A minibinder against a plasmid pRiA4b ORF-3 family protein

The target is a plasmid pRiA4b ORF-3 family protein from Actinomycetota, or possibly one domain of it.

Target sequence: MPNYLDVEVSLDQVIPRIWRRFLLRDRATFLDLHQAIQDACGWERSHLFAFRDAKGAVIAGMPDDFGFGSPDPDAGKVRAGEYLKRNWSVAYEYDFGDSWEHTVELKEVVTEAEKFTRRILDGARAFPPEDCGGVPGYEDVVPVASGGEAAYHDTADLRAWCAGWDPDFFDLAAVGRQFDH

The starting binder has 64 residues: ELEVEVEIRDGILTIRAREGDNEQVLTLDADDRAARDKAIQFFRPQFADLDEIRRALRAAYPLR

The two are predicted to dock like this:
């Protein structure tokens, strides 16, 4: 019977918590985990990422072409489950310019008779709009989405840019239709 | 103190970062969606203050 990682990913430095919880096949690589996080939060996989240990060392990421020493371990070749079963959490940075830091926690390893690759379980709130400028940009987008004013952007421009985005929105069934397989 | 200049001209992103006598210059395709990621990746082993570089990059790339 297959084993699944019960994983909760939460965005750091943002209150109230923005998070997603899902099952992922225990043989998944860190690339599979990255892709699951992206799909669970509605981001577009358009930036680089890295997974880091508690000391900040990259344990899985994307190789670079600059040649400043050994490349980071390729996320497509490193299993996430082995690391998570030993350490219970890993840091995940997506978009090195906006520096979206996340805490990824292994909550449980579950055994299911049903065979699937991944399944969304729960979540709360909307992840920031992609490319909104990191936590400082998110702090402008939230007031504007609620009819208020931006502190750092032109309010009318930002309101048009993030039209239709709602900071409190999460629809489990809708996410499940595109996430589960 | 780290001084950073970012310019986008004719589709080329140029970043100049200087700390004391150490100056590093990087050019990238400004239309590469990962250009900012690659810039940070390049400078991360070279400078401690990546947030100044991030701030300069954000100022050069308006909302899309």
């Amino acid at each position: 019977m297959p084993n699944y990682l019960d994983v909760e990913v939460s965005l750091d430095q943002v209150i109230p918590r923005i998070w997603r919880r899902f099952l992922l096949r225990d043989r998944a690589t860190f690339l599979d985990l990255h892709q699951a996080i992206q799909d669970a939060c509605g981001w577009e996989r358009s930036h680089l990422f890295a997974f880091r240990d508690a000391k900040g060392a990259v344990i899985a990421g994307m190789p670079d072409d600059f040649g400043f020493g050994s490349p980071d371990p390729d996320a497509g070749k490193v299993r996430a489950g082995e690391y998570l079963k030993r350490n219970w959490s890993v840091a995940y940075e997506y978009d090195f310019g906006d520096s979206w830091e996340h805490t990824v926690e292994l909550k449980e390893v579950v055994t299911e008779a049903e065979k699937f690759t991944r399944r969304i379980l729960d979540g709360a709130r909307a992840f920031p709009p992609e490319d909104c400028g990191g936590v400082p940009g998110y702090e402008d987008v939230v007031p504007v989405a609620s009819g208020g004013e931006a502190a750092y952007h032109d309010t009318a421009d930002l309101r048009a840019w993030c039209a239709g985005w709602d900071p409190d929105f999460f629809d489990l069934a809708a996410v499940g239709r595109q996430f589960d397989h | 103190e780290l001084e950073v200049e970012v310019e986008i001209r004719d589709g080329i992103l140029t970043i100049r970062a200087r700390e004391g006598d150490n100056e590093q210059v990087l050019t990238l395709d400004a239309d590469d969606r990962a250009a900012r990621d690659k810039a940070i990746q390049f400078f991360r082993p070279q400078f401690a203050d990546l947030d100044e570089i991030r701030r300069a990059l954000r100022a050069a790339y308006p909302l899309r």

The site consists mostly of loops. It offers the target's H47 and L48, the aromatic rings of F66, F68 and F96, and the acids E93, D95, D98 and D131, with H153, L158 and W161 forming a further patch. The binder meets it with two helices and its C-terminal tail. Every structure and binding effect described here is a computational prediction, not a measurement. Each candidate is made from the baseline, the best design so far, and compared with it. Changes always refer to the binder.

F42Y + R44A, in the binder's first helix, is predicted to disfavor binding. The new tyrosine still lies against the target's F68 but loses F66, while alanine gives up the salt bridge that arginine made with the target's E93. Removing a positive charge beside an acid is a plausible cost, though the two changes cannot be separated. The starting design remains the baseline.

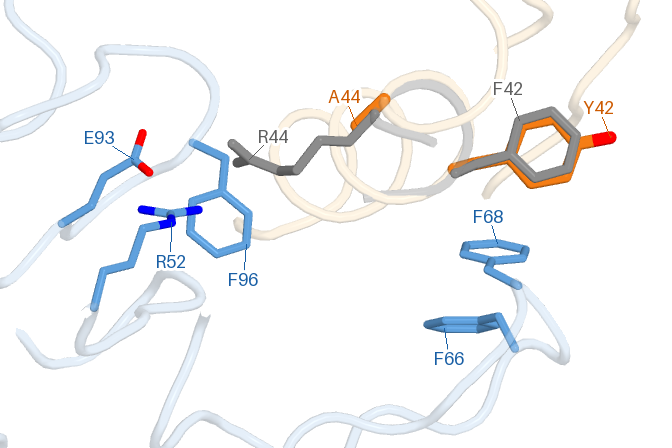
F42Y + R44A near the target's R52, F66, F68 and E93, with old side chains in gray, new ones in orange and target residues in blue. In every panel, a dashed line is a polar contact in that particular model; the text counts only contacts that most of the models share.

With R54N + R58Y + L63Y + R64Y, the binder is predicted to grip the target less well. In the second helix, asparagine 54 bonds to the target's G97 backbone but loses the salt bridge to E93, and tyrosine 58 bonds to G97 and D98. The tail shifts: tyrosine 64 takes over the target's H153, L158 and W161, while tyrosine 63 moves to D98, D131 and G133. Trading three arginines for neutral residues probably suits this acidic surface poorly, and the changes are dropped.

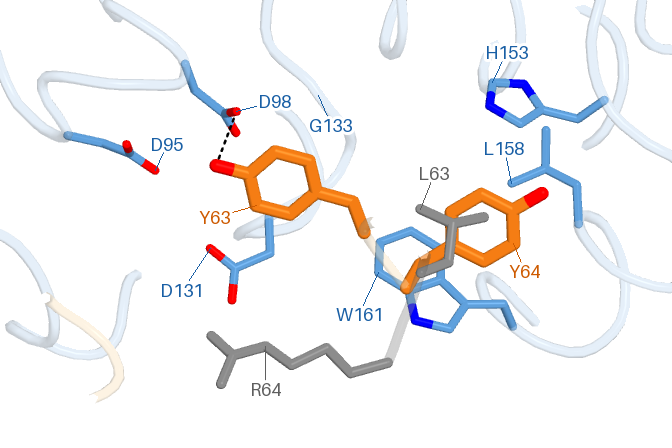
L63Y + R64Y with the target's D98, D131, H153, L158 and W161.

R36Y + R54W is expected to make the binder bind much worse, so it is discarded. Tyrosine 36, in the first helix, settles against the target's G97, but tryptophan 54 finds no lasting partner. The arginine it replaces paired with the target's E93 and bonded to the F96 backbone, roles that a bulky, uncharged ring does not take over.

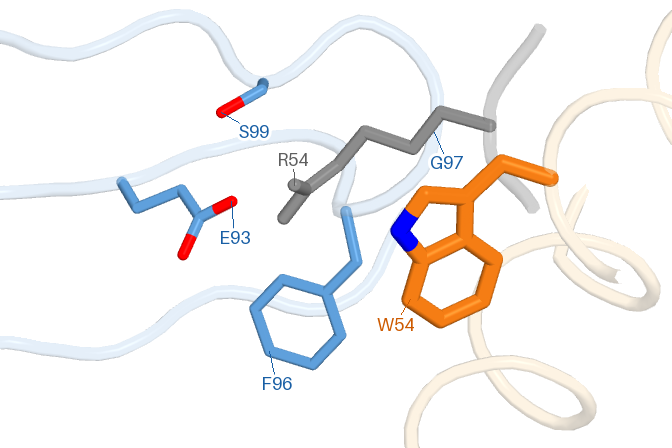
R54W beside the target's E93, F96, G97 and S99.

The binder with A34L + L63F is predicted to outbind the baseline. In the loop before the first helix, alanine only grazed the target's S46, whereas leucine reaches H47 and L48. In the tail, phenylalanine keeps the target's H153, L158 and W161 and adds a backbone hydrogen bond to W161. Both larger side chains plausibly bury more nonpolar surface. This candidate becomes the baseline.

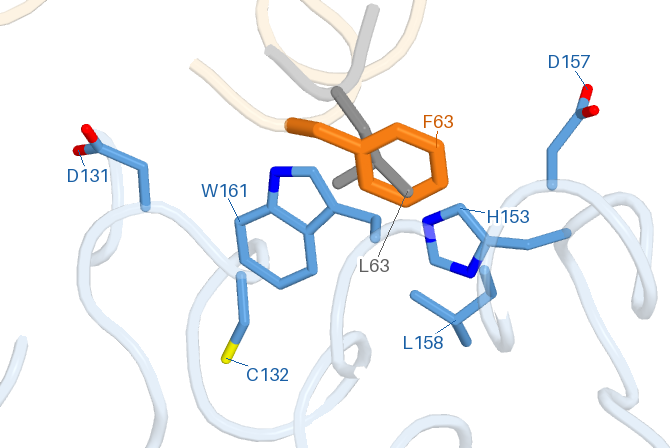
L63F against the target's H153, L158 and W161.

Predicted binding by the K38P + R58E variant trails far behind the baseline, and the complex cannot be modelled reliably. The binder's K38 lay against the target's F66, and its R58 bonded to the backbone of the target's G133. Proline may distort the first helix, and glutamate brings negative charge toward an acidic site. Either could be responsible, and neither is kept.

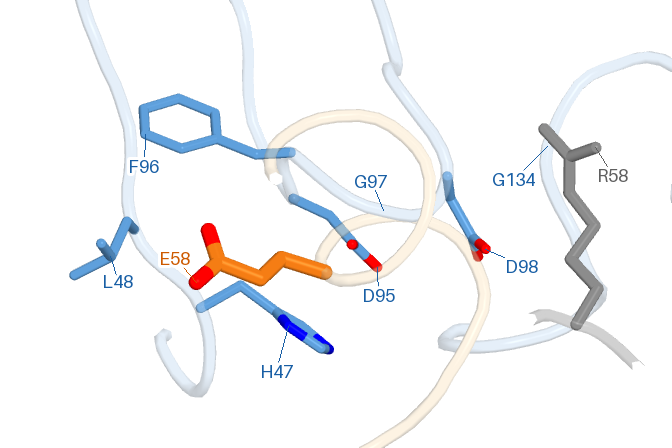
R58E, with the variant laid onto the earlier design's pose, near the target's D95, F96, G97 and D98.

A35V + Q41K + Q46F + R58Q is predicted to favor binding, and all four changes are carried forward. Lysine 41, in the first helix, keeps glutamine's contacts with the target's F66 and F96 and adds a salt bridge to D72. Its long hydrocarbon stem suits the rings and its charged tip suits the acid, making it the likeliest contributor. Binder positions 35 and 46 make no lasting contact before or after, and glutamine 58 gives up the hydrogen bond to the target's G133, which therefore seems dispensable.

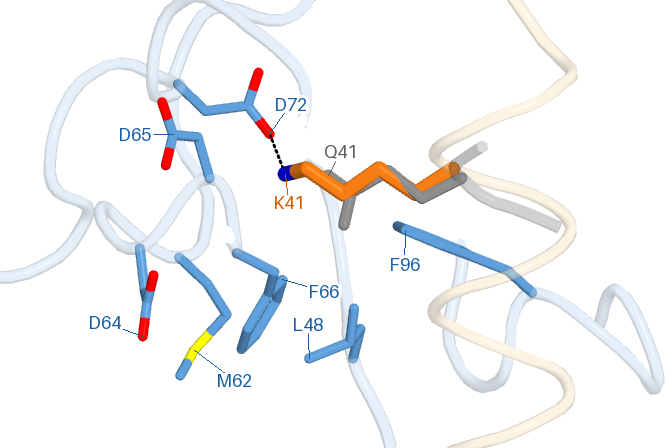
Q41K among the target's F66, D72 and F96.

With R36Y + F42Y + F63P + R64A, the binder is expected to grip far more weakly, and the baseline stands. Tyrosine 36 loses the salt bridges that arginine makes in the baseline with the target's D95 and D98, while tyrosine 42 stays on F68. Proline 63 and alanine 64 leave the target altogether, uncovering its H153, L158 and W161. The binder's R54 also parts from the target's E93, so several losses may add up.

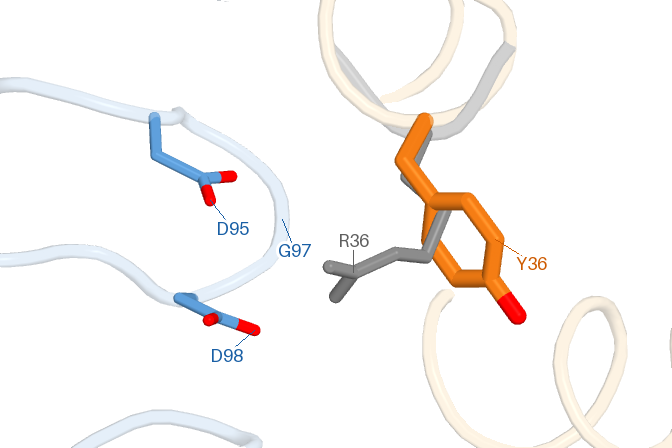
R36Y beside the target's D95, G97 and D98.

L34E + F42Y + R44E + R64L makes predicted binding much worse and is set aside. Glutamate 34 moves from the target's H47 to L48, tyrosine 42 touches F66 as well as F68, and leucine 64 remains peripheral. Glutamate 44 gains a salt bridge to the target's R52, but both binder positions 44 and 54 lose theirs to E93. Pairing with one basic residue apparently does not repay added negative charge on a mostly acidic site.

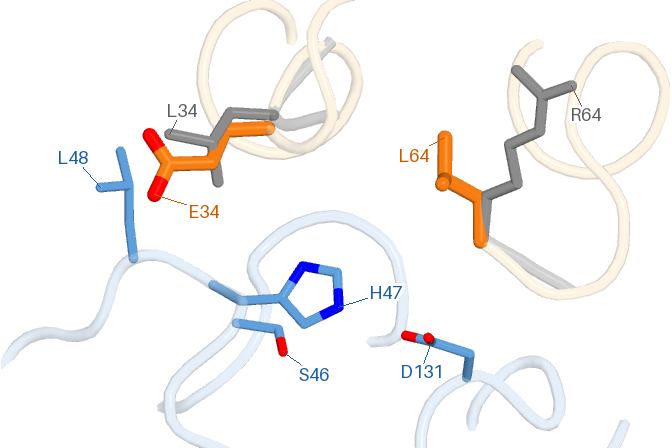
L34E + R64L with the target's H47, L48 and D131.

The binder with R36Q + D37M is predicted to fall far short of the baseline, with no dependable bound arrangement, and is not retained. Besides removing the salt bridges of binder R36, the pair removes D37, which sits in the first helix and hydrogen bonds to the target's H47 and the backbones of L48 and F96. Methionine cannot reproduce that polar network, a likely part of the loss.

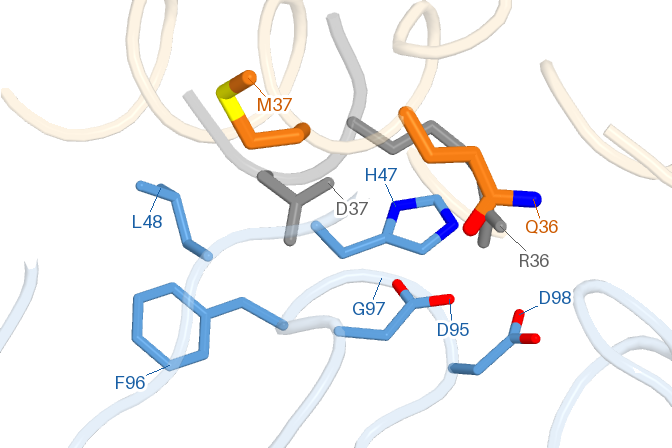
R36Q + D37M near the target's H47, L48, D95, F96 and D98.

Modelled binding by the L26Q + D37R + R44H + R54K variant lags far behind, and its placement on the target is uncertain. The changes disturb a strand contact with the target's F68, the hydrogen bonds of binder D37, and both arginines that pair with the target's E93. Arginine 37 might seem a good match for the target's nearby D95, but it is long and donates hydrogen bonds where aspartate accepts them. The baseline is unchanged.

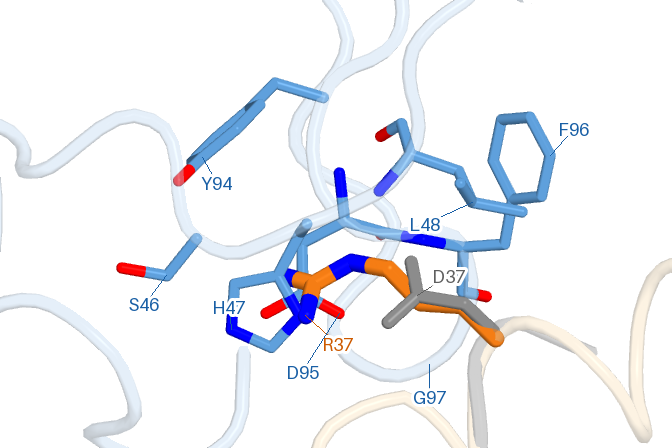
D37R, with the variant laid onto the earlier design's pose, near the target's H47, L48, D95 and F96.

I12V + R16T + R36K + P45Q is predicted to favor binding and gives the new baseline. Binder positions 12 and 16 lie on a strand with no lasting target contact. Glutamine 45 gains a hydrogen bond to the target's S70, and removing proline may also steady the first helix. Lysine 36 only brushes the target's G97 and D98, so the salt bridges formerly made here appear unnecessary. No single change can be given the credit.

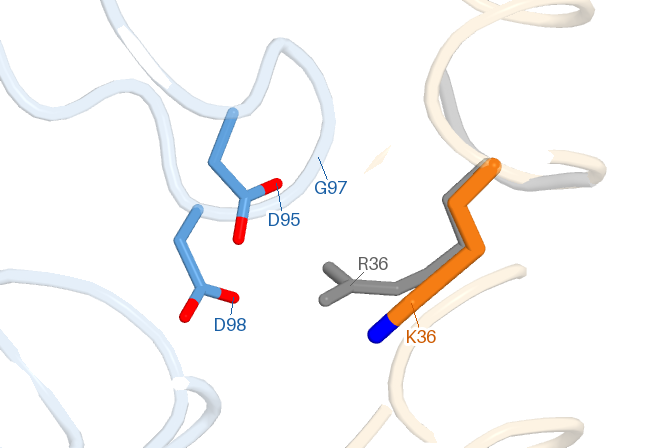
R36K near the target's D95, G97 and D98.

With I40V + F63L, the binder is predicted to grip about as well as before, and the baseline is kept. Valine 40 still rests on the target's F96. Leucine 63 lets go of the target's H153 and L158 but holds W161 and picks up C132. Both positions seem to tolerate these somewhat smaller hydrophobic residues.

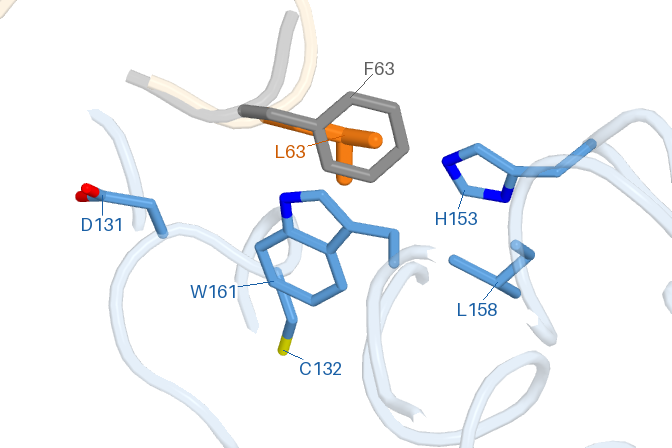
F63L with the target's C132, H153, L158 and W161.

K41A + F63E is expected to make the binder bind far worse and is rejected. Alanine 41 retains the target's F96 but cannot reach F66, F68 or D72. Glutamate 63 leaves the nonpolar patch and lies near the target's D98 and D131, where like charges should repel. The binder's R64 moves onto the target's L158 and W161, while its R54 loses E93.

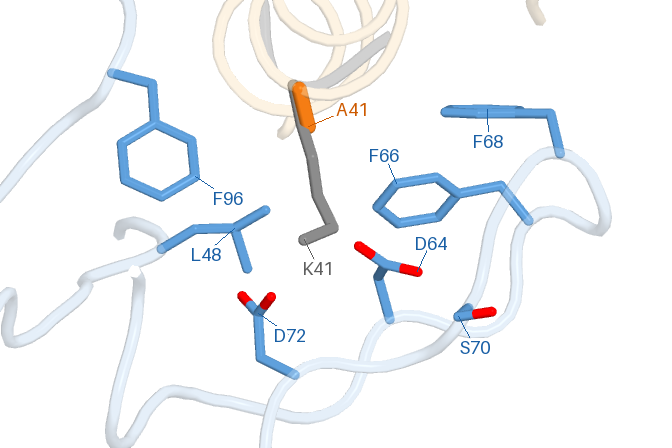
K41A near the target's F66, F68, D72 and F96.

The binder with L34D + F42I + Q45V + F63M is predicted to underperform the baseline by a wide margin and goes no further. Aspartate 34 abandons the target's H47 and L48, valine 45 exchanges the S70 hydrogen bond for contact with F68, and methionine 63 holds only W161. Isoleucine 42 touches the target's F66 and F68, but this apparently cannot offset the losses around it.

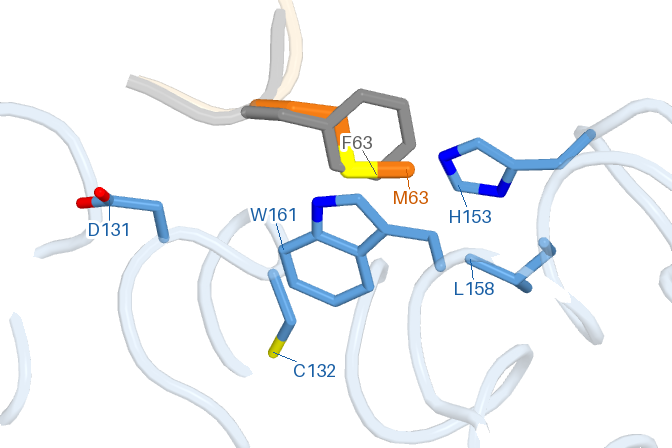
F63M with the target's H153, L158 and W161.

Computed binding by the K36Q + K38R + I40H + F63I variant falls well below that of the baseline, which stays in place. Arginine 38 gains a salt bridge to the target's D64, and histidine 40 touches F96 and G97. However, glutamine 36 loses contact, isoleucine 63 slips from the target's H153 and L158 toward D131, and the binder's R54 loses its bonds to E93 and F96. That indirect loss may outweigh the new ion pair.

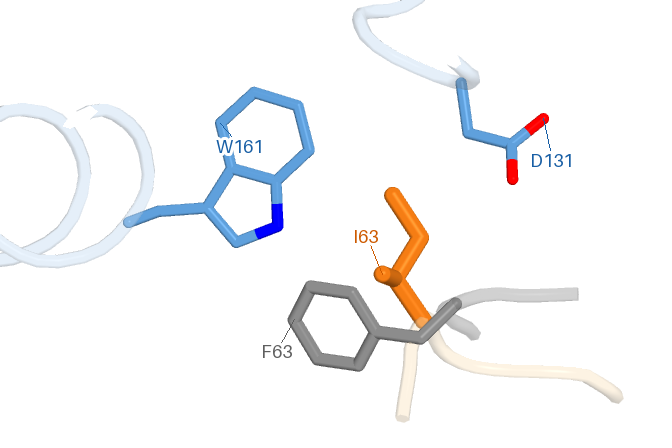
F63I, with the old binder laid onto the new pose, beside the target's D131 and W161.

K36Y + K41D, in the first helix, is predicted to disfavor binding strongly and is not adopted. Tyrosine 36 rests on the target's G97. Aspartate 41 loses the target's F66, F68 and D72 and sits close to the like-charged D64, so it appears both too short and of unsuitable charge. The bridge from binder R54 to target E93 also disappears.

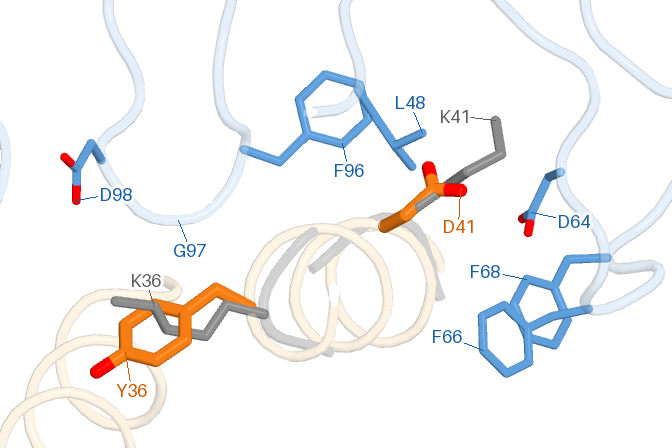
K36Y + K41D with the target's D64, F66, F68, F96 and G97.

With L34A + K41L + L50V + F63L, the binder is predicted to grip less well, leaving the baseline as it is. Leucine 41 keeps the target's F66, F68 and F96 but cannot pair with D72. Alanine 34 loses the target's H47 and L48, leucine 63 still covers the W161 patch, and position 50 stays out of contact. The binder's R54 again loses the target's E93. Ring contacts alone may not be enough at binder position 41.

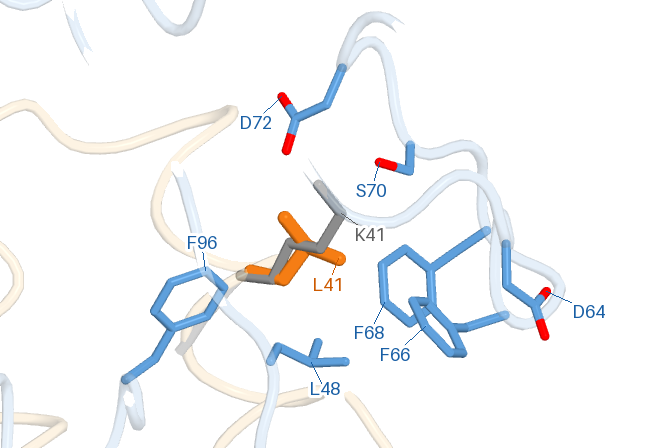
K41L among the target's F66, F68, D72 and F96.

D37T + F42L makes expected binding much worse and is not kept. Threonine 37 hydrogen bonds to the target's H47 and D95 but loses the backbone bonds to L48 and F96. Leucine 42 shifts from the target's F68 to F66 and G67. Relieving the like-charge contact with D95 does not rescue the pair, which suggests that the backbone bonds of aspartate matter more.

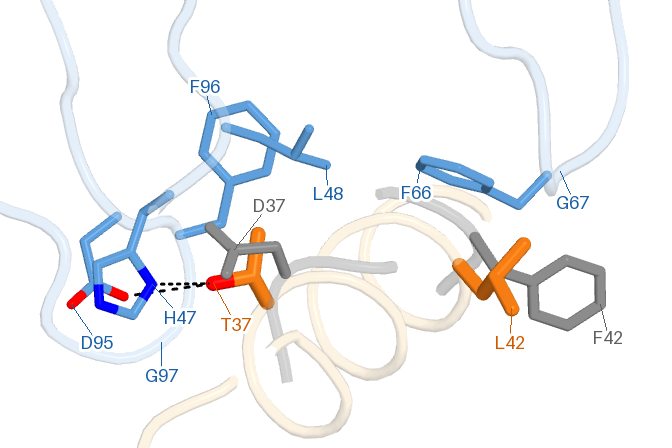
D37T + F42L with the target's H47, L48, F66, D95 and F96.

The best design overall carries I12V + R16T + A34L + A35V + R36K + Q41K + P45Q + Q46F + R58Q + L63F. It is predicted to bind far better than the start, and its interface is modelled with confidence.

Final sequence: ELEVEVEIRDGVLTITAREGDNEQVLTLDADDRLVKDKAIKFFRQFFADLDEIRRALQAAYPFR

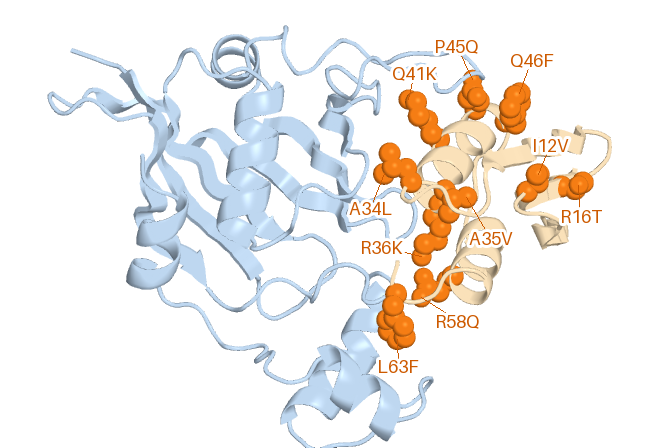
The final complex, with the target in pale blue, the binder in pale orange and side chains that differ from the start as orange spheres.

The predictions favor a binder that keeps D37 bonded to the target's H47 and to the backbones of L48 and F96. They favor arginines at binder positions 44 and 54 facing the target's E93, since every candidate that loses either salt bridge fares worse. At binder position 41 they favor lysine, which spans the target's aromatic rings and reaches D72. Around this core, the preferred binder residues are leucine 34 against the target's H47 and L48, isoleucine or valine 40 on F96, phenylalanine 42 on F68, glutamine 45 toward S70, and phenylalanine or leucine 63 on W161.

The predictions argue against new acidic residues facing this site, proline at binder positions 38 and 63, tyrosine at 36 and 42, and short side chains at 41. Because every candidate combines changes, these preferences are inferred from combinations, and they are firmest where several candidates agree.